Side-chain swaps in a minibinder against a Methylophaga methyltransferase

The target was methylated-DNA--[protein]-cysteine S-methyltransferase from Methylophaga.

Target sequence: MVFYELGISSLGCLLVARNNRAICFVALADDPDLLVEHLQEKYPHAKQQQNDTLLTSYLIRILNYIESPKGELDLPIEMEGTTFQKSVWMTLQQVPVGQTRTYTELANMLGKPSAVRAVANACAANSLALLVPCHRIVNKNGTLSGYRWGVERKQILLGREKALLTV

Starting sequence of the 68-residue minibinder: SEIKEFVDDNIGAFAPESLLPRFQRRLFRATTKKDYQEILRQVGRENPSAREDIAELRKEVEEFPDDQ

Structure prediction before any mutation:
Amino acid sequence: MVFYELGISSLGCLLVARNNRAICFVALADDPDLLVEHLQEKYPHAKQQQNDTLLTSYLIRILNYIESPKGELDLPIEMEGTTFQKSVWMTLQQVPVGQTRTYTELANMLGKPSAVRAVANACAANSLALLVPCHRIVNKNGTLSGYRWGVERKQILLGREKALLTV
Amino acid sequence: SEIKEFVDDNIGAFAPESLLPRFQRRLFRATTKKDYQEILRQVGRENPSAREDIAELRKEVEEFPDDQ
């Protein structure tokens, strides 16, 4: 069973969902109804749960990170996807806060250097915003490509991460 | 072998998990551009949501030299 909660951040509504073991879905959007729709496409029976102190603690931790992304956001996660997708998402976790990599670099880190398009697709399929840092992957020419939760949010997140490294 | 490595790098991303070992065995035995194109075509049939991605991979395979 999957349970979720919503919160408000400077980047819009945040949805955090957990199963019995770990966080399984994190998303950002302006419209909370869209967030629930995205969650239910992956977890059709997900329920909003009040008085879930564990879920609330995860939500607060992530909200604080959005405002001030210092250090690692060390929360329990569960990845749901193909073997290839999980390998990409695990490799993404090696990209430190405040740094970026290109899709080509990520493909090389995977040991699959010609799989750049496939790696980009896996990044776009990431359902664990922030905790799996696909916002840290950029195009070879340095432009911000898509981000599942909006390229403007990706730009702001990257800016916050870089600004806090000097403090 | 360049085509084979290219397809091998990508096939795990698009082939259905249950069918991946079958496609990998076919890839191991493949020797011609026609073989690689047929493998990719069949992956697209088994995974319709990947058809656009497969079409792009097939365009890239066409760019390799024929004397593979």

All structures and outcomes below were computed predictions, and none was tested by experiment.

1. The swap p.Asp9Glu was predicted to be highly unfavorable for binding relative to the starting design, the first incumbent. In binder helix 1, Asp9 had rested against target Lys112 and Ser114, hydrogen bonding to the serine's backbone and side chain. The variant had no reliable bound position. Since glutamate kept the charge, its extra length was the likely problem.

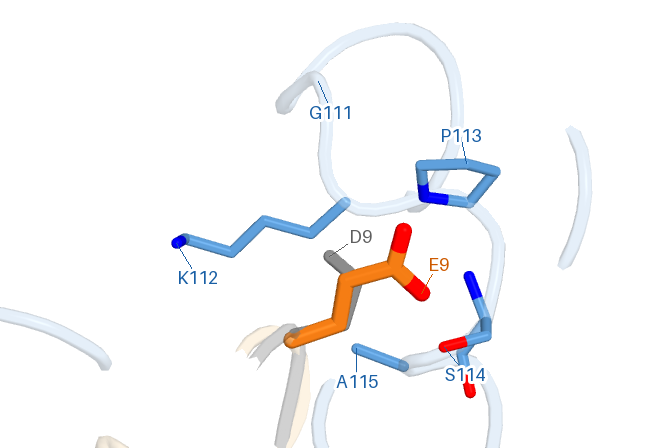
The swap p.Asp9Glu overlaid on the incumbent's pose, with the old side chain gray, the new one orange and target Gly111 to Ala115 blue. In every panel, a dashed line is a polar contact in that particular model; the text follows the consensus of the predictions, so the two can differ.

2. Computed against the incumbent, p.Phe6Arg, p.Glu17Ile and p.Glu56Arg together were strongly negative for binding. Binder Phe6 had touched target Ser114, Glu17 in helix 2 had hydrogen bonded to target Thr83, and Glu56 in helix 4 had lain against target Arg117. No convincing complex emerged. Isoleucine's side chain could not form hydrogen bonds, and Arg56 may have repelled Arg117, but these effects were not separated.

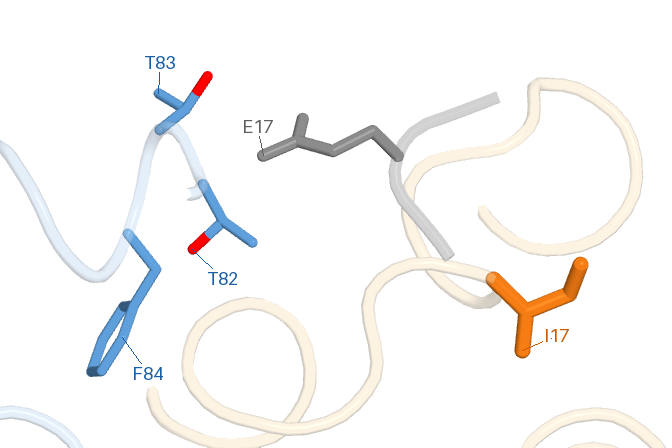
The swap p.Glu17Ile overlaid near target Thr82, Thr83 and Phe84.

3. If p.Asp9Gly was made, the binder was expected to bind far worse than the incumbent. Glycine removed the side chain that had met target Lys112 and Ser114, and the binder's placement became uncertain. Together with the glutamate result, this suggested that the target loop suited a short carboxylate.

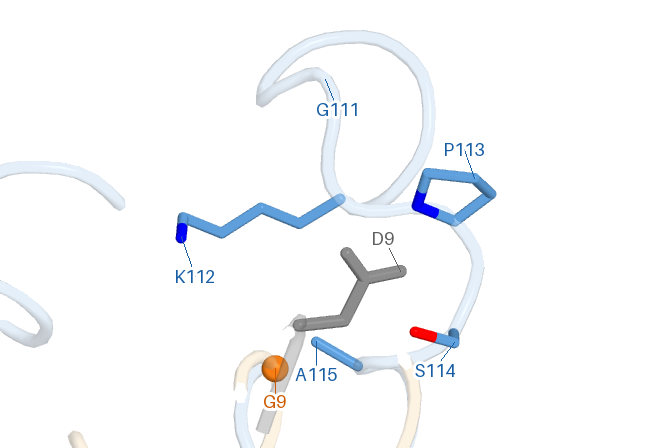
The swap p.Asp9Gly beside target Gly111 to Ala115.

4. The binder with p.Ala13Gly was a stronger predicted hit than the incumbent, and replaced it. Ala13 in helix 1 had sat against target Phe84 and Ala118, which glycine only grazed. Elsewhere, binder Phe14 gained contact with target Arg117 and Asn121, and binder Leu57 reached Arg117. Removing the methyl group may have let the surrounding side chains settle against the target helix.

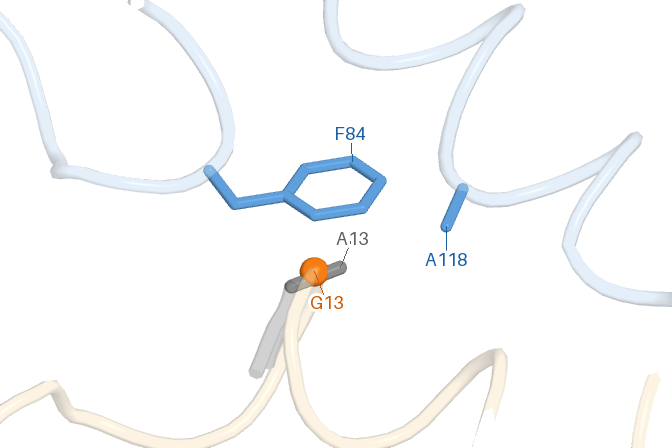
The swap p.Ala13Gly facing target Phe84 and Ala118.

5. The variant carrying p.Glu17Asp greatly underperformed the incumbent in modelled binding. Binder Glu17 had hydrogen bonded to both the backbone and the side chain of target Thr83. Aspartate offered the same charge but probably fell short of these partners, and no dependable binding arrangement was found.

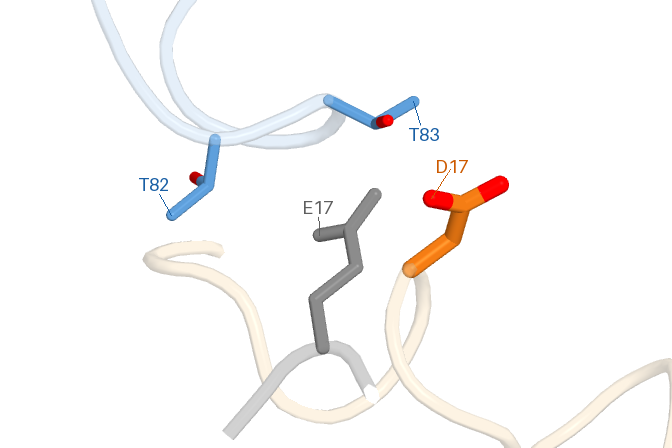
The swap p.Glu17Asp overlaid near target Thr82 and Thr83.

6. With p.Phe14Tyr in place, the target was predicted to be engaged far worse than by the incumbent. Phe14 in binder helix 1 had nestled against target Arg117, Ala118 and Asn121, whereas the variant could not be placed with confidence. The added hydroxyl may have been hard to accommodate in this particular arrangement of the interface.

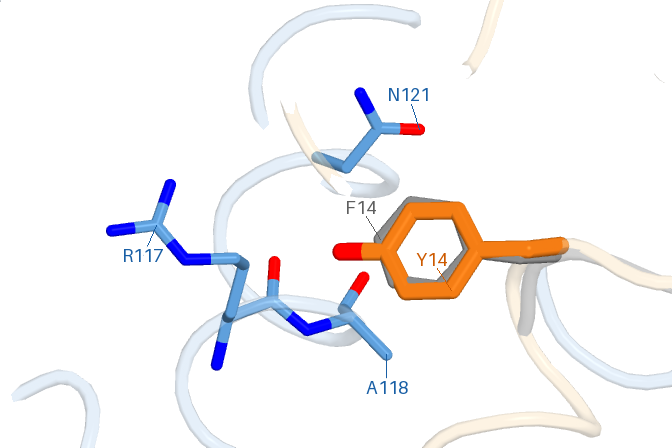
The swap p.Phe14Tyr overlaid near target Arg117, Ala118 and Asn121.

7. The combination of p.Asn10Glu, p.Leu57Phe and p.Glu60Gln was very unfavorable for predicted binding. In the incumbent, Asn10 had hydrogen bonded to the backbone of target Ser114 and Ala118. From helix 4, Leu57 had touched target Arg117 and Glu60 had formed a salt bridge with it. The variant lacked a trustworthy interface, which could have reflected the lost amide donor, the bulkier ring or the neutralized charge.

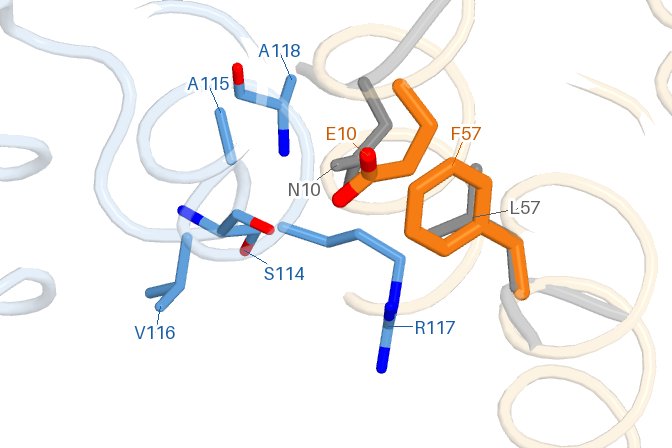
The swaps p.Asn10Glu and p.Leu57Phe overlaid near target Ser114 to Ala118.

8. Computed against the incumbent, p.Gly13Glu was negative for binding. Where binder Gly13 had scarcely reached the target, glutamate contacted target Phe84, Ala118, Asn121 and Ala122 and hydrogen bonded to Asn121. The richer contacts did not explain the decline, though partly burying a charge among nonpolar residues may have cost more than they repaid.

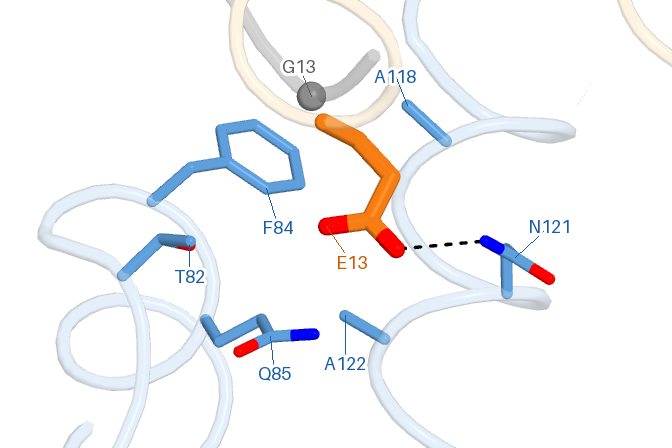
The swap p.Gly13Glu among target residues including Phe84, Ala118, Asn121 and Ala122.

9. If p.Glu56Tyr was made, binding was predicted to be much worse than the incumbent's. Binder Glu56 had leaned on target Arg117, and with tyrosine no clear bound position remained. An acidic neighbor plausibly suited that arginine even without a direct salt bridge.

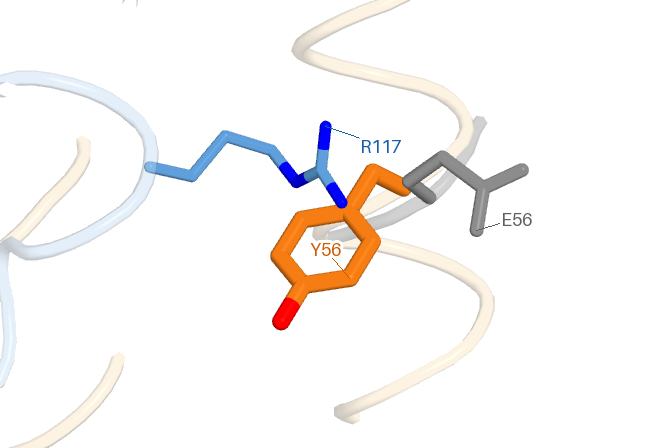
The swap p.Glu56Tyr overlaid near target Arg117.

10. The binder with p.Phe6Asn, p.Asp9Val and p.Glu56Trp was a far weaker computed hit than the incumbent. Binder Phe6 had only brushed target Ser114, but Asp9 had contacted target Lys112, Ser114 and Ala115, and Glu56 had met target Arg117. The complex became uncertain, perhaps because both acids were removed from beside basic residues, although no swap could be blamed alone.

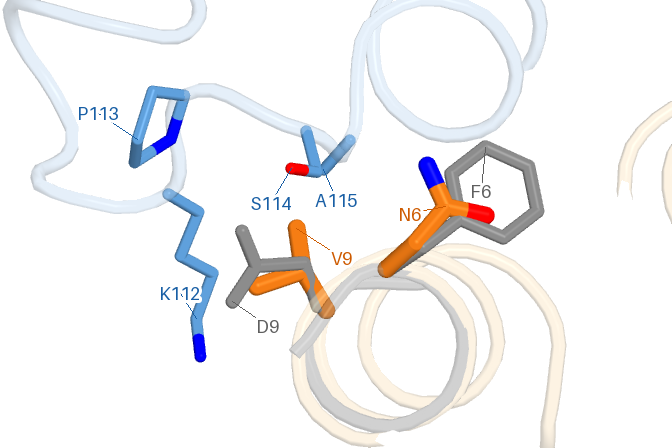
The swaps p.Asp9Val and p.Phe6Asn overlaid near target Lys112 to Ala115.

11. The variant carrying p.Glu56Leu fell far below the incumbent in predicted binding. Leucine replaced the acid beside target Arg117, and no credible interface resulted. Neither an aromatic nor an aliphatic side chain had served at binder position 56, supporting the inference that charge mattered there.

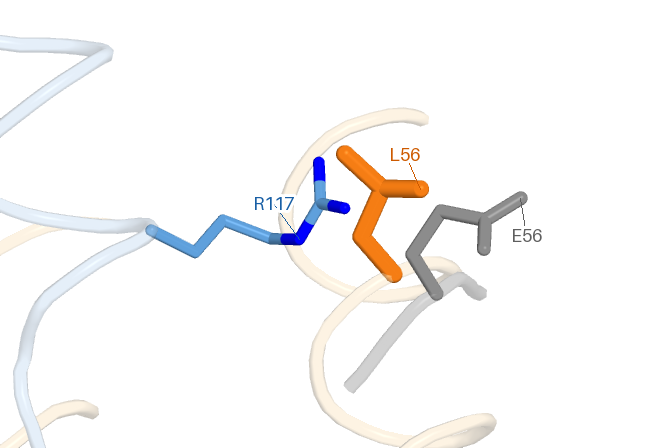
The swap p.Glu56Leu overlaid near target Arg117.

12. With p.Phe6Tyr in place, the target was predicted to be engaged better than by the incumbent. Phe6 in binder helix 1 had made only glancing contact with target Ser114, while tyrosine rested against it. A ring with a polar tip may have suited this loop serine. The new incumbent carried Tyr6 and Gly13.

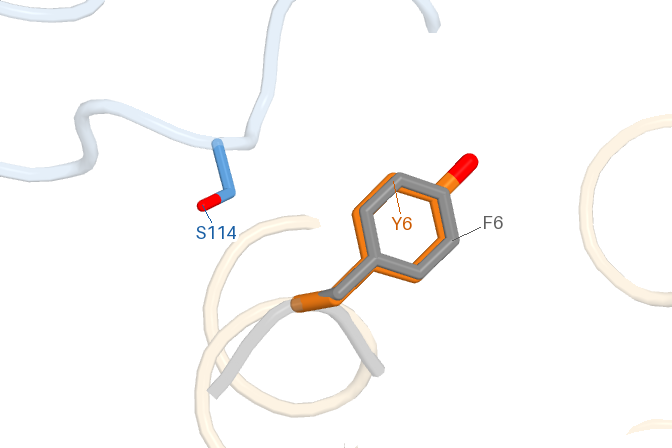
The swap p.Phe6Tyr beside target Ser114.

13. The swap p.Ala15Leu was strongly unfavorable for modelled binding. Ala15 lay in a loop of the incumbent and had no persistent contact with the target, yet the variant had no well-defined bound position. The contacts did not explain this result.

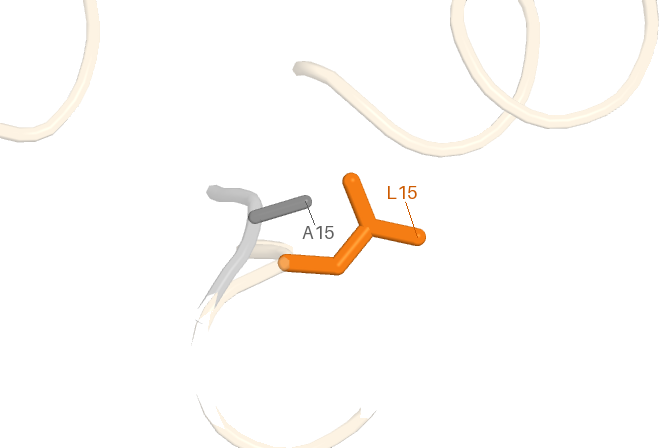
The swap p.Ala15Leu overlaid on the incumbent's pose, with no target residue near enough to draw.

14. Computed against the incumbent, p.Tyr6Lys, p.Phe14Gln and p.Glu17Tyr were sharply negative for binding. They removed the binder rings lying against target Ser114 and against Arg117, Ala118 and Asn121, along with the carboxylate bonded to target Thr83. No reliable complex remained, and any of these losses could have contributed.

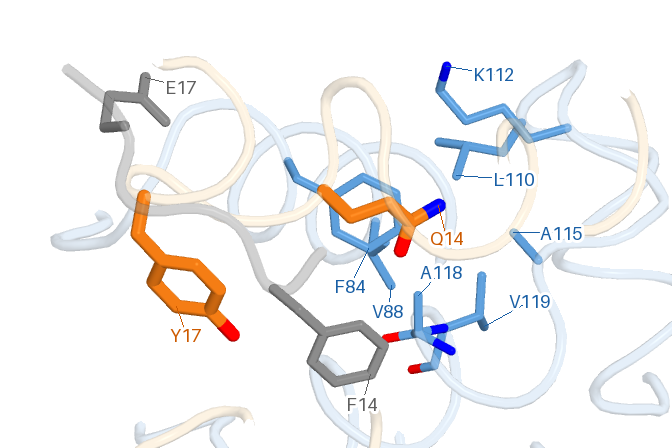
The swaps p.Glu17Tyr and p.Phe14Gln overlaid near target residues including Phe84, Ala115 and Ala118.

15. If p.Tyr6Phe, p.Gly13Ala and p.Phe28Glu were made, the binder was expected to bind far worse than the incumbent. The first two swaps restored the original residues facing target Ser114, Phe84 and Ala118, so only Glu28 distinguished this variant from the starting design. Unlike that design, it could not be placed convincingly. Phe28 in binder helix 2 had no lasting target contact, so it may instead have supported the binder's fold.

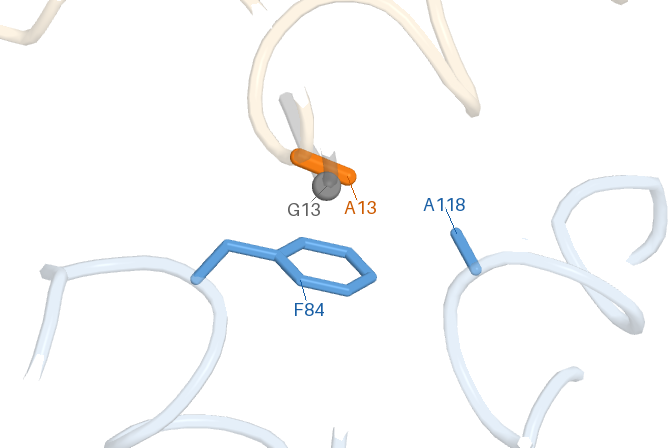
The swap p.Gly13Ala facing target Phe84 and Ala118.

16. The binder with p.Glu17Asp, now alongside Tyr6, was a much weaker predicted hit than the incumbent. Binder Glu17 had touched target Thr82 and hydrogen bonded to Thr83. Shortening it again left the interface unresolved, strengthening the argument for reach.

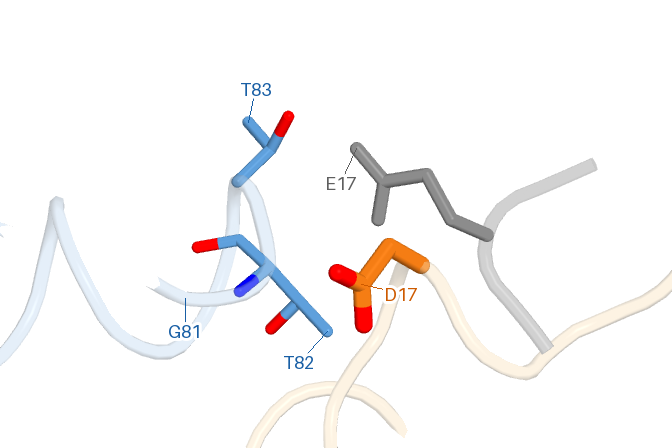
The swap p.Glu17Asp overlaid near target Gly81, Thr82 and Thr83.

17. The variant carrying p.Asp9Glu, p.Glu17His and p.Asp53Glu greatly underperformed the incumbent in computed binding. Besides altering the partners of target Ser114 and Thr83, it lengthened Asp53 in binder helix 4, which had formed a salt bridge with target Arg117 and a hydrogen bond with Asn121. No dependable complex emerged. Because p.Asp9Glu had already fared badly alone, little could be inferred about position 53.

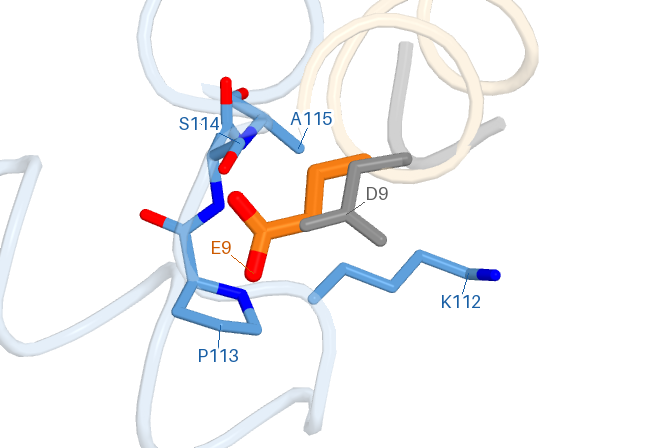
The swap p.Asp9Glu overlaid near target Lys112 to Ala115.

18. With p.Glu5Lys, p.Tyr6Phe and p.Phe14Tyr in place, the target was predicted to be engaged better than by the incumbent, and all three swaps were kept. Glu5 in binder helix 1 had hardly touched target Ser114, whereas Lys5 hydrogen bonded to the backbone of target Gly111. Binder Phe6 still met Ser114, while Tyr14 retained target Ala118 but not Arg117 or Asn121. Binder Asp9 and Asn10 lost their bonds to the Ser114 backbone, Asp9 left target Ala115, and Asn10 gained a bond to the Ser114 side chain. This sequence differed from variant 6 only by Lys5, so lysine made the difference in that background, perhaps by favoring an arrangement that accommodated Tyr14. Whether Tyr14 itself helped remained unknown.

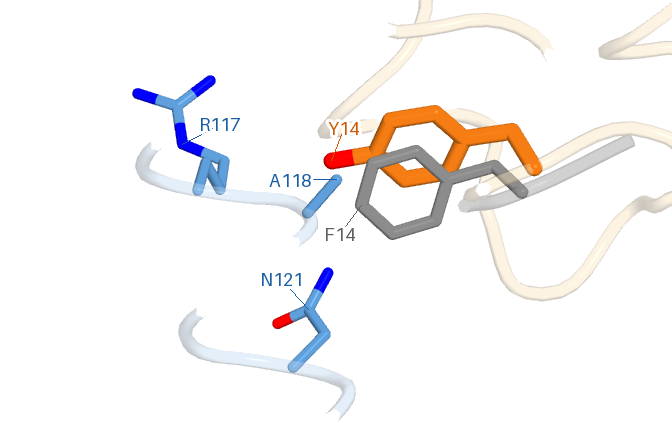
The swap p.Phe14Tyr beside target Arg117, Ala118 and Asn121.

Variant 18 was the best design overall, with a confidently modelled interface and far better predicted binding than the start. Its net swaps were p.Glu5Lys, p.Ala13Gly and p.Phe14Tyr.

Final sequence: SEIKKFVDDNIGGYAPESLLPRFQRRLFRATTKKDYQEILRQVGRENPSAREDIAELRKEVEEFPDDQ

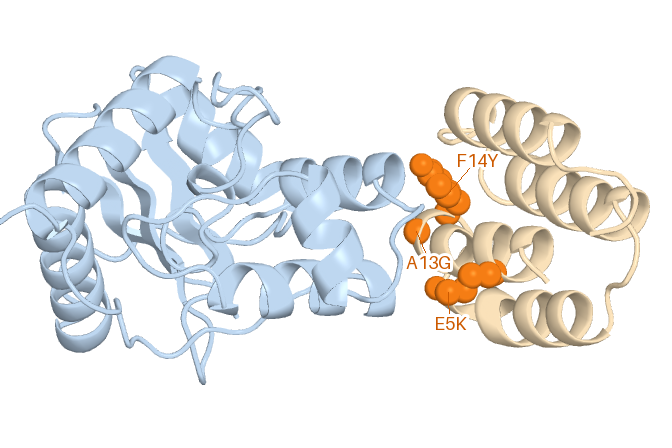
The whole final complex, with the target pale blue, the binder pale orange and side chains that differ from the start as orange spheres.

The predictions favored a binder that met three parts of the target. Along the target loop from Gly111 to Ala115, they favored Lys5 as a donor to the backbone, an aromatic ring at position 6 and the short acid Asp9, with the amide of Asn10 also hydrogen bonding there. At target Thr82 and Thr83, they favored the full reach of Glu17. Against the target helix bearing Arg117, Ala118 and Asn121, they favored glycine at position 13, a ring at 14 and the acids Asp53 and Glu56, although Asn10 and Asp53 were never changed alone. They argued against resizing the acids at 9 and 17, placing glutamate at 13, putting hydrophobic side chains at 56, or introducing Tyr14 without Lys5. Even away from direct target contact, leucine at 15 and glutamate at 28 were disfavored.